Side-chain swaps in a minibinder against a Lacibacter DUF2807 protein

A lone phenylalanine, set in a β-strand among polar neighbours, marked the binding site on the DUF2807 domain-containing protein from Lacibacter. Its partner was a 67-residue minibinder. None of the binders was made or assayed, and all structures and outcomes were computed.

Target: MNVKHLLTAVLLLVTTAASAQTTEKRKSAITKVNVQPFQKLVINASIDVLLIEDNEPGILYIEGDSTFFGDISVKQENGILTIGASKNKSFKYKIYIGLPVKNLAVVDIYENSFVTGMNTLKSKDLVINIYNDCVVNLKSTGKIEIRSGDDISYTFHKKLPREYRNRTGK

Starting binder: MSKLEKLINEILNDDDAIGIMRDSENGKLYVKFGDGDIEVYDANDPSKIPIDEDEKEELEALFEEYQ

The binder's first strand paired with target Y154, F156 and K158. Its first helix lay against target I144, E145 and I146, and its second ended beside target H157. Below, residues numbered above 67 belong to the target, and the rest to the binder unless marked. Each candidate was compared with its parent, the best design so far.

(1) Once L12Q/F63Y/Q67K was in the sequence, predicted affinity was much lower. L12, in the first helix, had rested on I144, I146 and F156. Glutamine lost I146 and put a polar amide on this greasy patch, a plausible cause. Y63 still touched H157, while K67 stopped packing on the like-charged K159. The parent stayed.

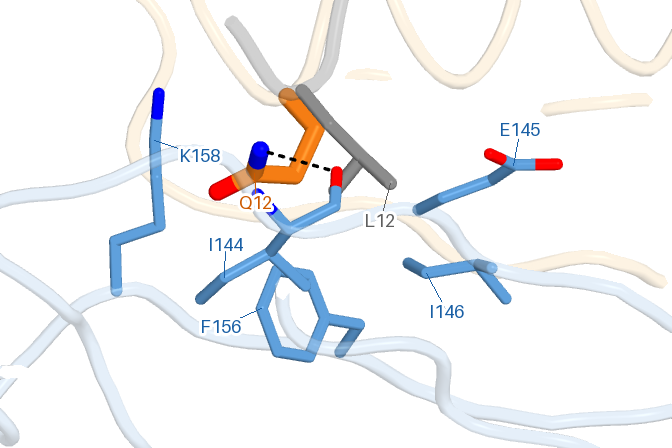
L12Q beside target I144, I146 and F156, with the old side chain gray, the new one orange and target residues blue. Here and below, any dashes link polar atoms that lie close in one sampled model; the text goes by what most predictions agree on, which may be fewer bonds.

(2) After L12V/A17V, the binder was modelled to hold the target more tightly than the parent did. The shorter valine kept leucine's hydrophobic partners, and V17, in a loop, kept alanine's backbone hydrogen bond to K158. I20 now packed on F156, although M1 left E145 and F63 left H157. A snugger hydrophobic fit may explain the gain. Both swaps were carried forward.

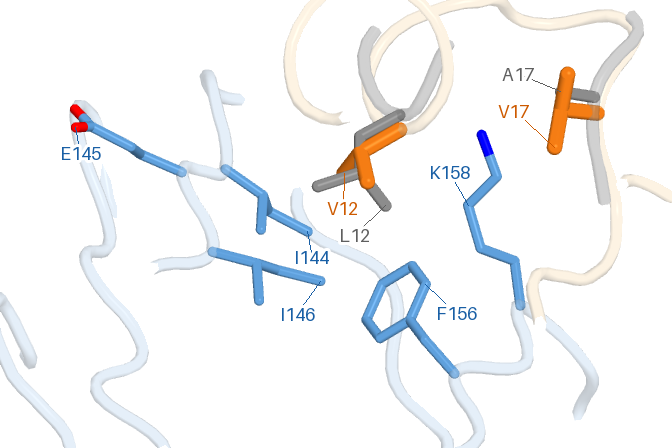
L12V and A17V near target I144, I146, F156 and K158.

(3) Swapping in I18P/R22A/E25Q gave a far weaker predicted binder. At the end of the first strand, alanine still paired with Y154 but lost arginine's hydrogen bond to the D150 backbone. P18 kept its link to K158, though proline generally suits strands poorly. Q25 reached D151 as S24 stopped packing on that loop. The parent was retained.

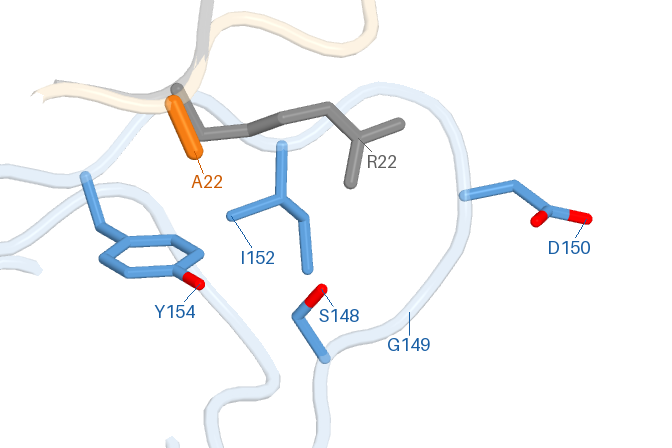
R22A beside target D150 and Y154.

(4) With D14G/Y66F in place, computed affinity was lower. The backbone hydrogen bonds from loop residues 14 and 17 to K158 disappeared, and V12 left I146, perhaps because glycine loosened the loop. F66 packed on T155, where tyrosine had only grazed V135 and H157. Neither swap was kept.

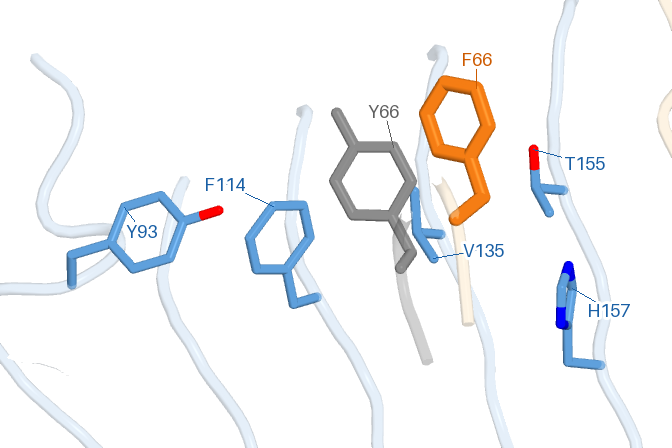
Y66F among target V135, T155 and H157.

(5) After I18Y/I20T, the predicted grip was looser than the parent's. Strand pairing survived, Y18 added packing on H157 and K159, and R22 traded its bond to the D150 backbone for a salt bridge with D150 and a hydrogen bond to S148. These contacts did not explain the decline, though threonine offered F156 a less hydrophobic neighbour. The candidate was dropped.

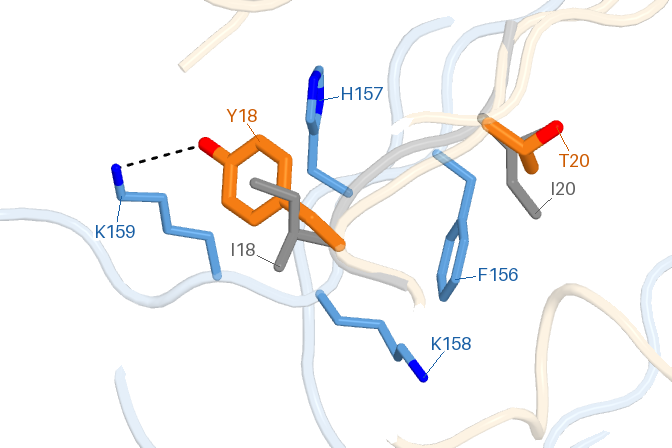
I18Y and I20T along target F156 to K159.

(6) Swapping in N13D/S24K/Y66L left a weaker binder in the model. Aspartate lost the hydrogen bond from N13 to the I144 backbone, as it lacks asparagine's side-chain donor. K24 gained a salt bridge with D133 but gave up serine's side-chain bonds to D151 and S153. L66 only brushed H157, the binder shifted, and V12 left I146. The parent stood.

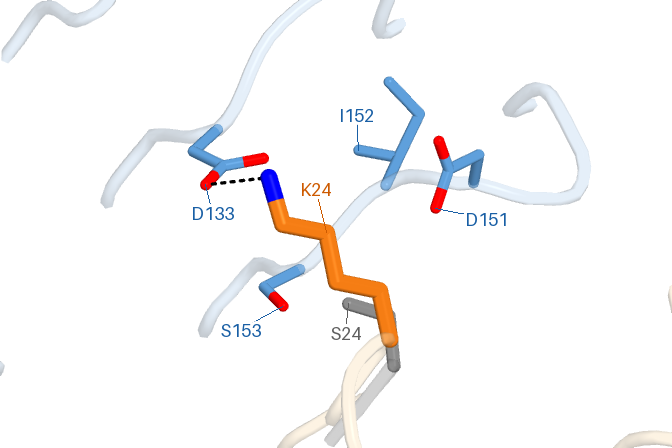
S24K near target D133, D151 and S153, with the old binder laid onto the new pose.

(7) Once N13V/I18D/S24W was introduced, predicted affinity was essentially unchanged. V13 lost the bond to I144, and V12 slipped off I144 and I146. Tryptophan spread across D150, D151 and I152, possibly making up in surface for the hydrogen bonds lost. D18 preserved the pairing with K158. The parent remained.

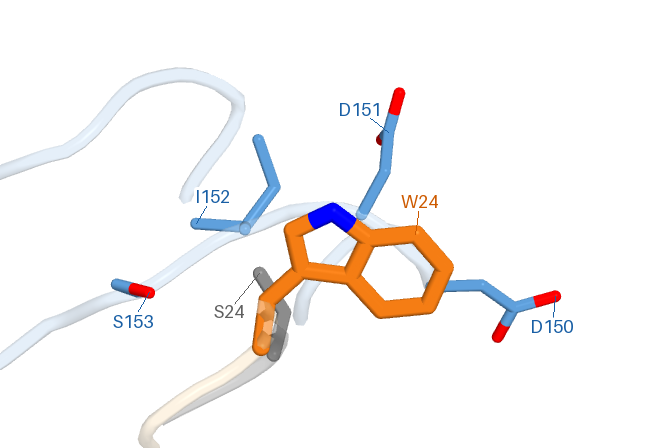
S24W against target D150, D151 and I152.

(8) After E5W/M21T/S24K, the binder was expected to hold on far more loosely. W5, in the first helix, reached R147, and K24 again exchanged serine's side-chain bonds for a salt bridge with D133. In the strand, T21 hydrogen-bonded to T155 where methionine had packed. Losing that nonpolar cover may have hurt, but the contacts hardly accounted for so large a fall. Nothing was kept.

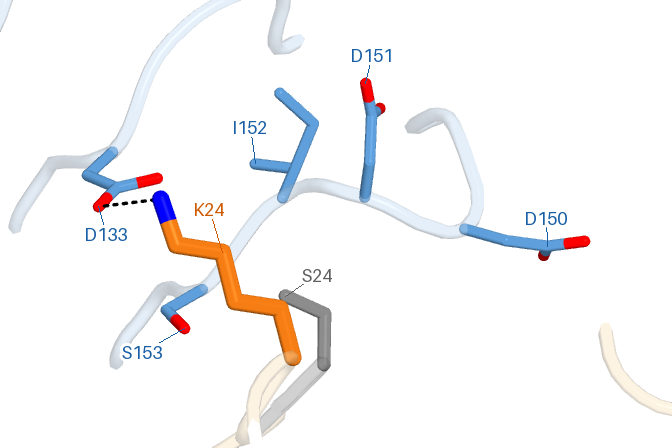
S24K beside target D133, D151, I152 and S153.

(9) Swapping in I8K/V12D/I18E produced a much weaker predicted binder. D12 abandoned the hydrophobic patch and sat near the like-charged E145, while N9 and N13 lost their bonds to the target backbone. K8 only skimmed S148, and E18 stayed paired with K158. Charge at position 12 was the likeliest cause. The parent was retained.

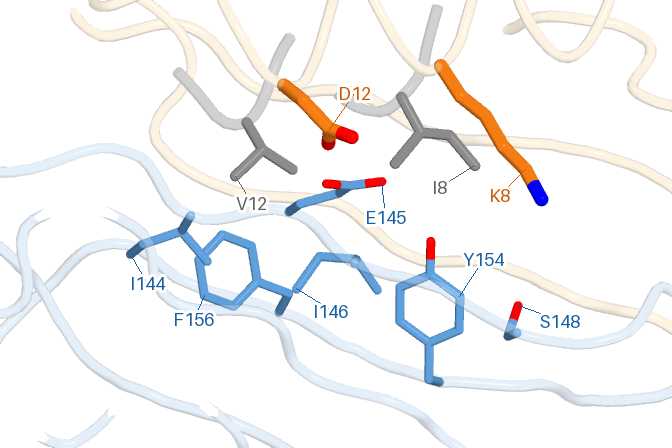
V12D and I8K near target I144, E145, I146 and F156.

(10) With I18V/K56H in the sequence, modelled affinity stayed about level. Valine, another β-branched residue, paired with K158 through its backbone as isoleucine had. Position 56, in the second helix, made no lasting target contact in either form. Neither swap was adopted.

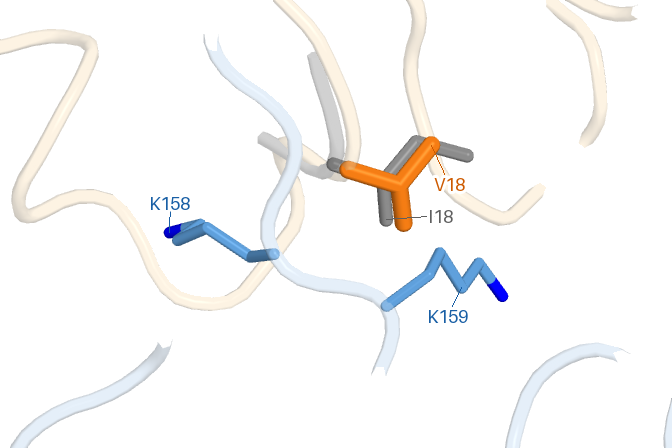
I18V beside target K158 and K159.

(11) After G19S/N26K/Y66S, the predicted hold was tighter than the parent's. G19 and Y66 had scarcely touched H157. Both serines hydrogen-bonded to it, S66 through backbone as well as side chain, and Q67 packed against it. Small hydroxyl groups apparently suited the imidazole, which can donate or accept hydrogen bonds. K26, in a loop, made no stable contact. This candidate became the parent.

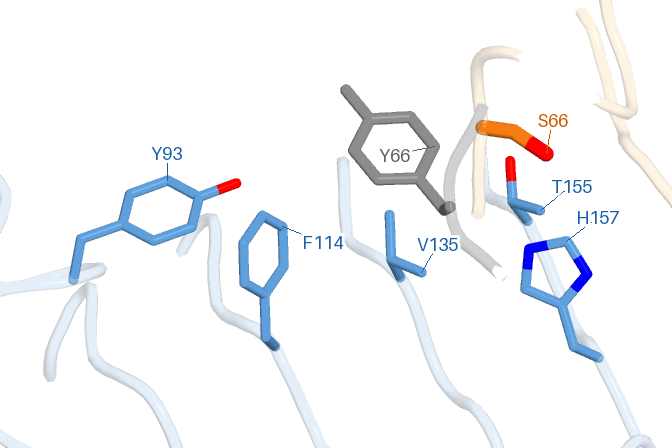
Y66S near target V135, T155 and H157.

(12) Swapping in N9I/S19M/D23T gave a far weaker binder by prediction. Isoleucine could not reproduce the side-chain bond from N9 to the I146 backbone, and methionine lost serine's bond to H157. None of the new residues, T23 included, touched the target consistently. The binder moved, separating V12 from I146 and I20 from F156. The parent stayed.

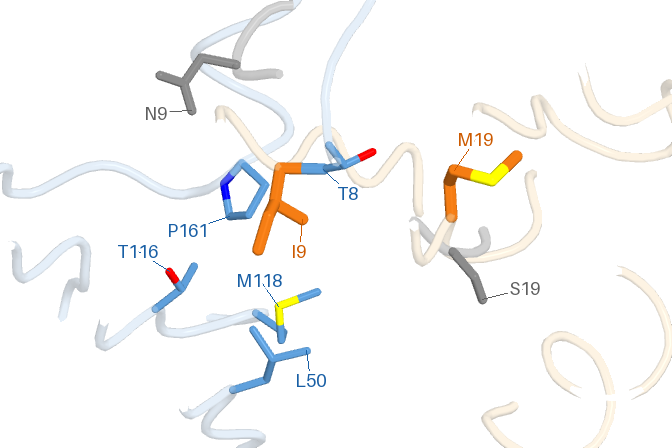
N9I and S19M with target L50, T116 and M118, the old binder laid onto the new pose.

(13) Once I11H/D45T/Q67M was in the sequence, predicted affinity was higher. H11, in the first helix, made a backbone hydrogen bond to K158, which isoleucine had only grazed. The terminal M67 extended glutamine's packing on H157 to K159, plausibly because methionine suits the nonpolar stem of lysine. T45 had no regular target contact. All three were carried forward, their shares unresolved.

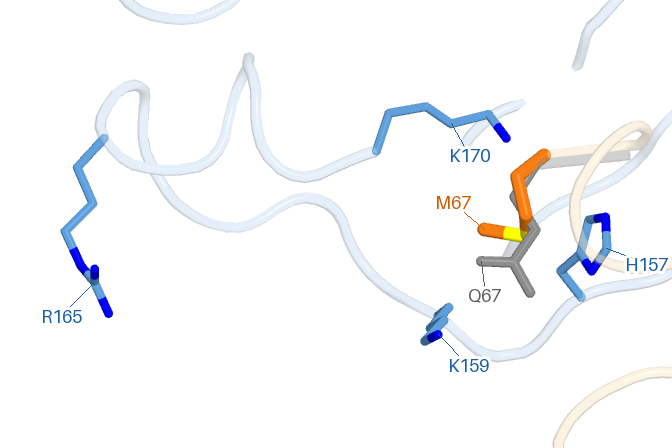
Q67M beside target H157 and K159.

(14) After N9L/V12Y/S19N, the modelled hold was far looser. No reliable binding arrangement emerged, so the new contacts could not be read. Leucine lacked the amide that had bonded to I146, tyrosine may have overfilled valine's place on the hydrophobic patch, and asparagine was bulkier than the serine beside H157. The candidate was discarded.

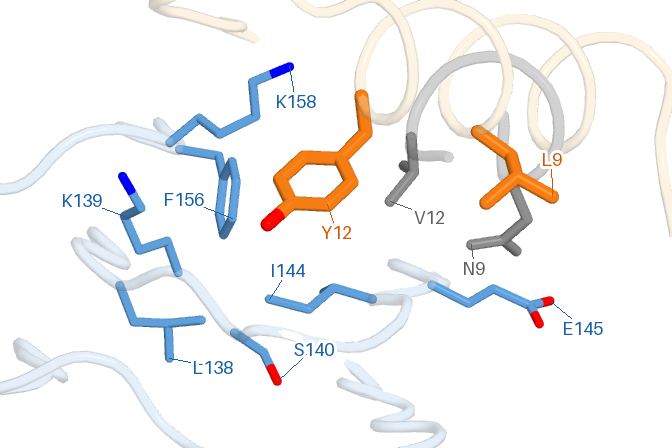
V12Y and N9L with target I144, E145 and F156.

(15) Swapping in S19Q/D23T made for a much weaker predicted binder. The binder shifted, and Q19 left H157 to pair with V136 and pack on N137. V12 and V17 lost K158, and I20 lost F156. Position 19 seemed to have little room, although T23, which lost aspartate's faint touch on S153, could have shared the blame. The parent stood.

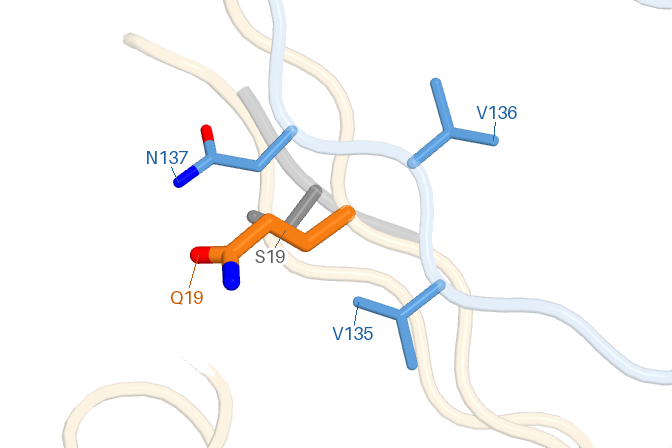
S19Q near target V136 and N137, with the old binder laid onto the new pose.

(16) With N13F/V17I/R22L in place, computed affinity was lower. F13 packed on K143 instead of bonding to I144, and I17 lost the backbone bond to K158. Like alanine earlier, L22 kept Y154 but had no donor for the D150 backbone. Trading hydrogen bonds for nonpolar bulk apparently did not pay here. The parent was retained.

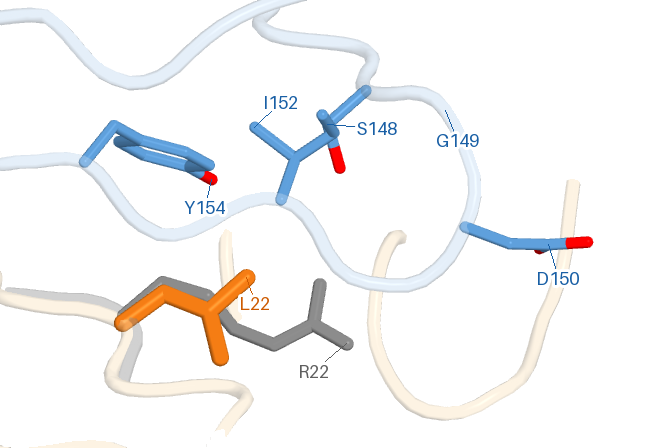
R22L beside target D150 and Y154.

Candidate 13 was the best overall. It carried I11H/L12V/A17V/G19S/N26K/D45T/Y66S/Q67M and was predicted to bind far more strongly than the starting design.

Final binder: MSKLEKLINEHVNDDDVISIMRDSEKGKLYVKFGDGDIEVYDANTPSKIPIDEDEKEELEALFEESM

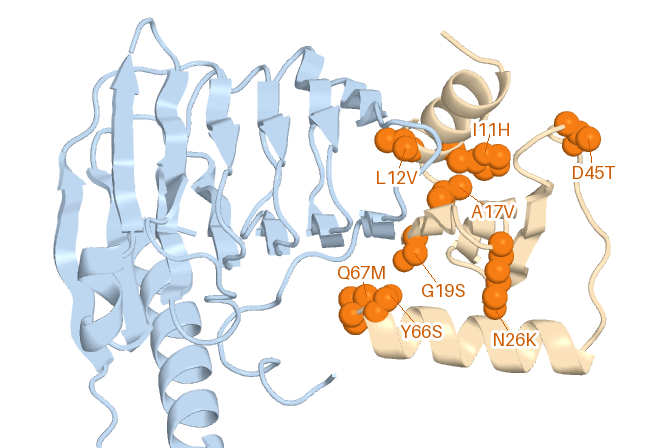
The final complex, target pale blue and binder pale orange, with side chains that differ from the start as orange spheres.

Because swaps always came in groups, the preferences of single positions remained inferences. The predictions favored a binder strand paired through positions 18, 20 and 22 with target K158, F156 and Y154, with a compact hydrophobe at 12 covering I144, I146 and F156, and isoleucine at 20 alongside. They favored asparagine at 9 and arginine at 22 as donors to the target backbone, serines at 19 and 66 for H157, and methionine at 67 against K159. Asparagine at 13 and serine at 24 served well, though one candidate replaced both at no net predicted cost, and position 18 tolerated valine or aspartate.

The predictions disfavored candidates with a polar, charged or aromatic residue at 12, anything larger than serine at 19, nonpolar replacements at 9 or 22, glycine at 14, or lysine at 24. New salt bridges around the edge of the site were no assurance of tighter predicted binding.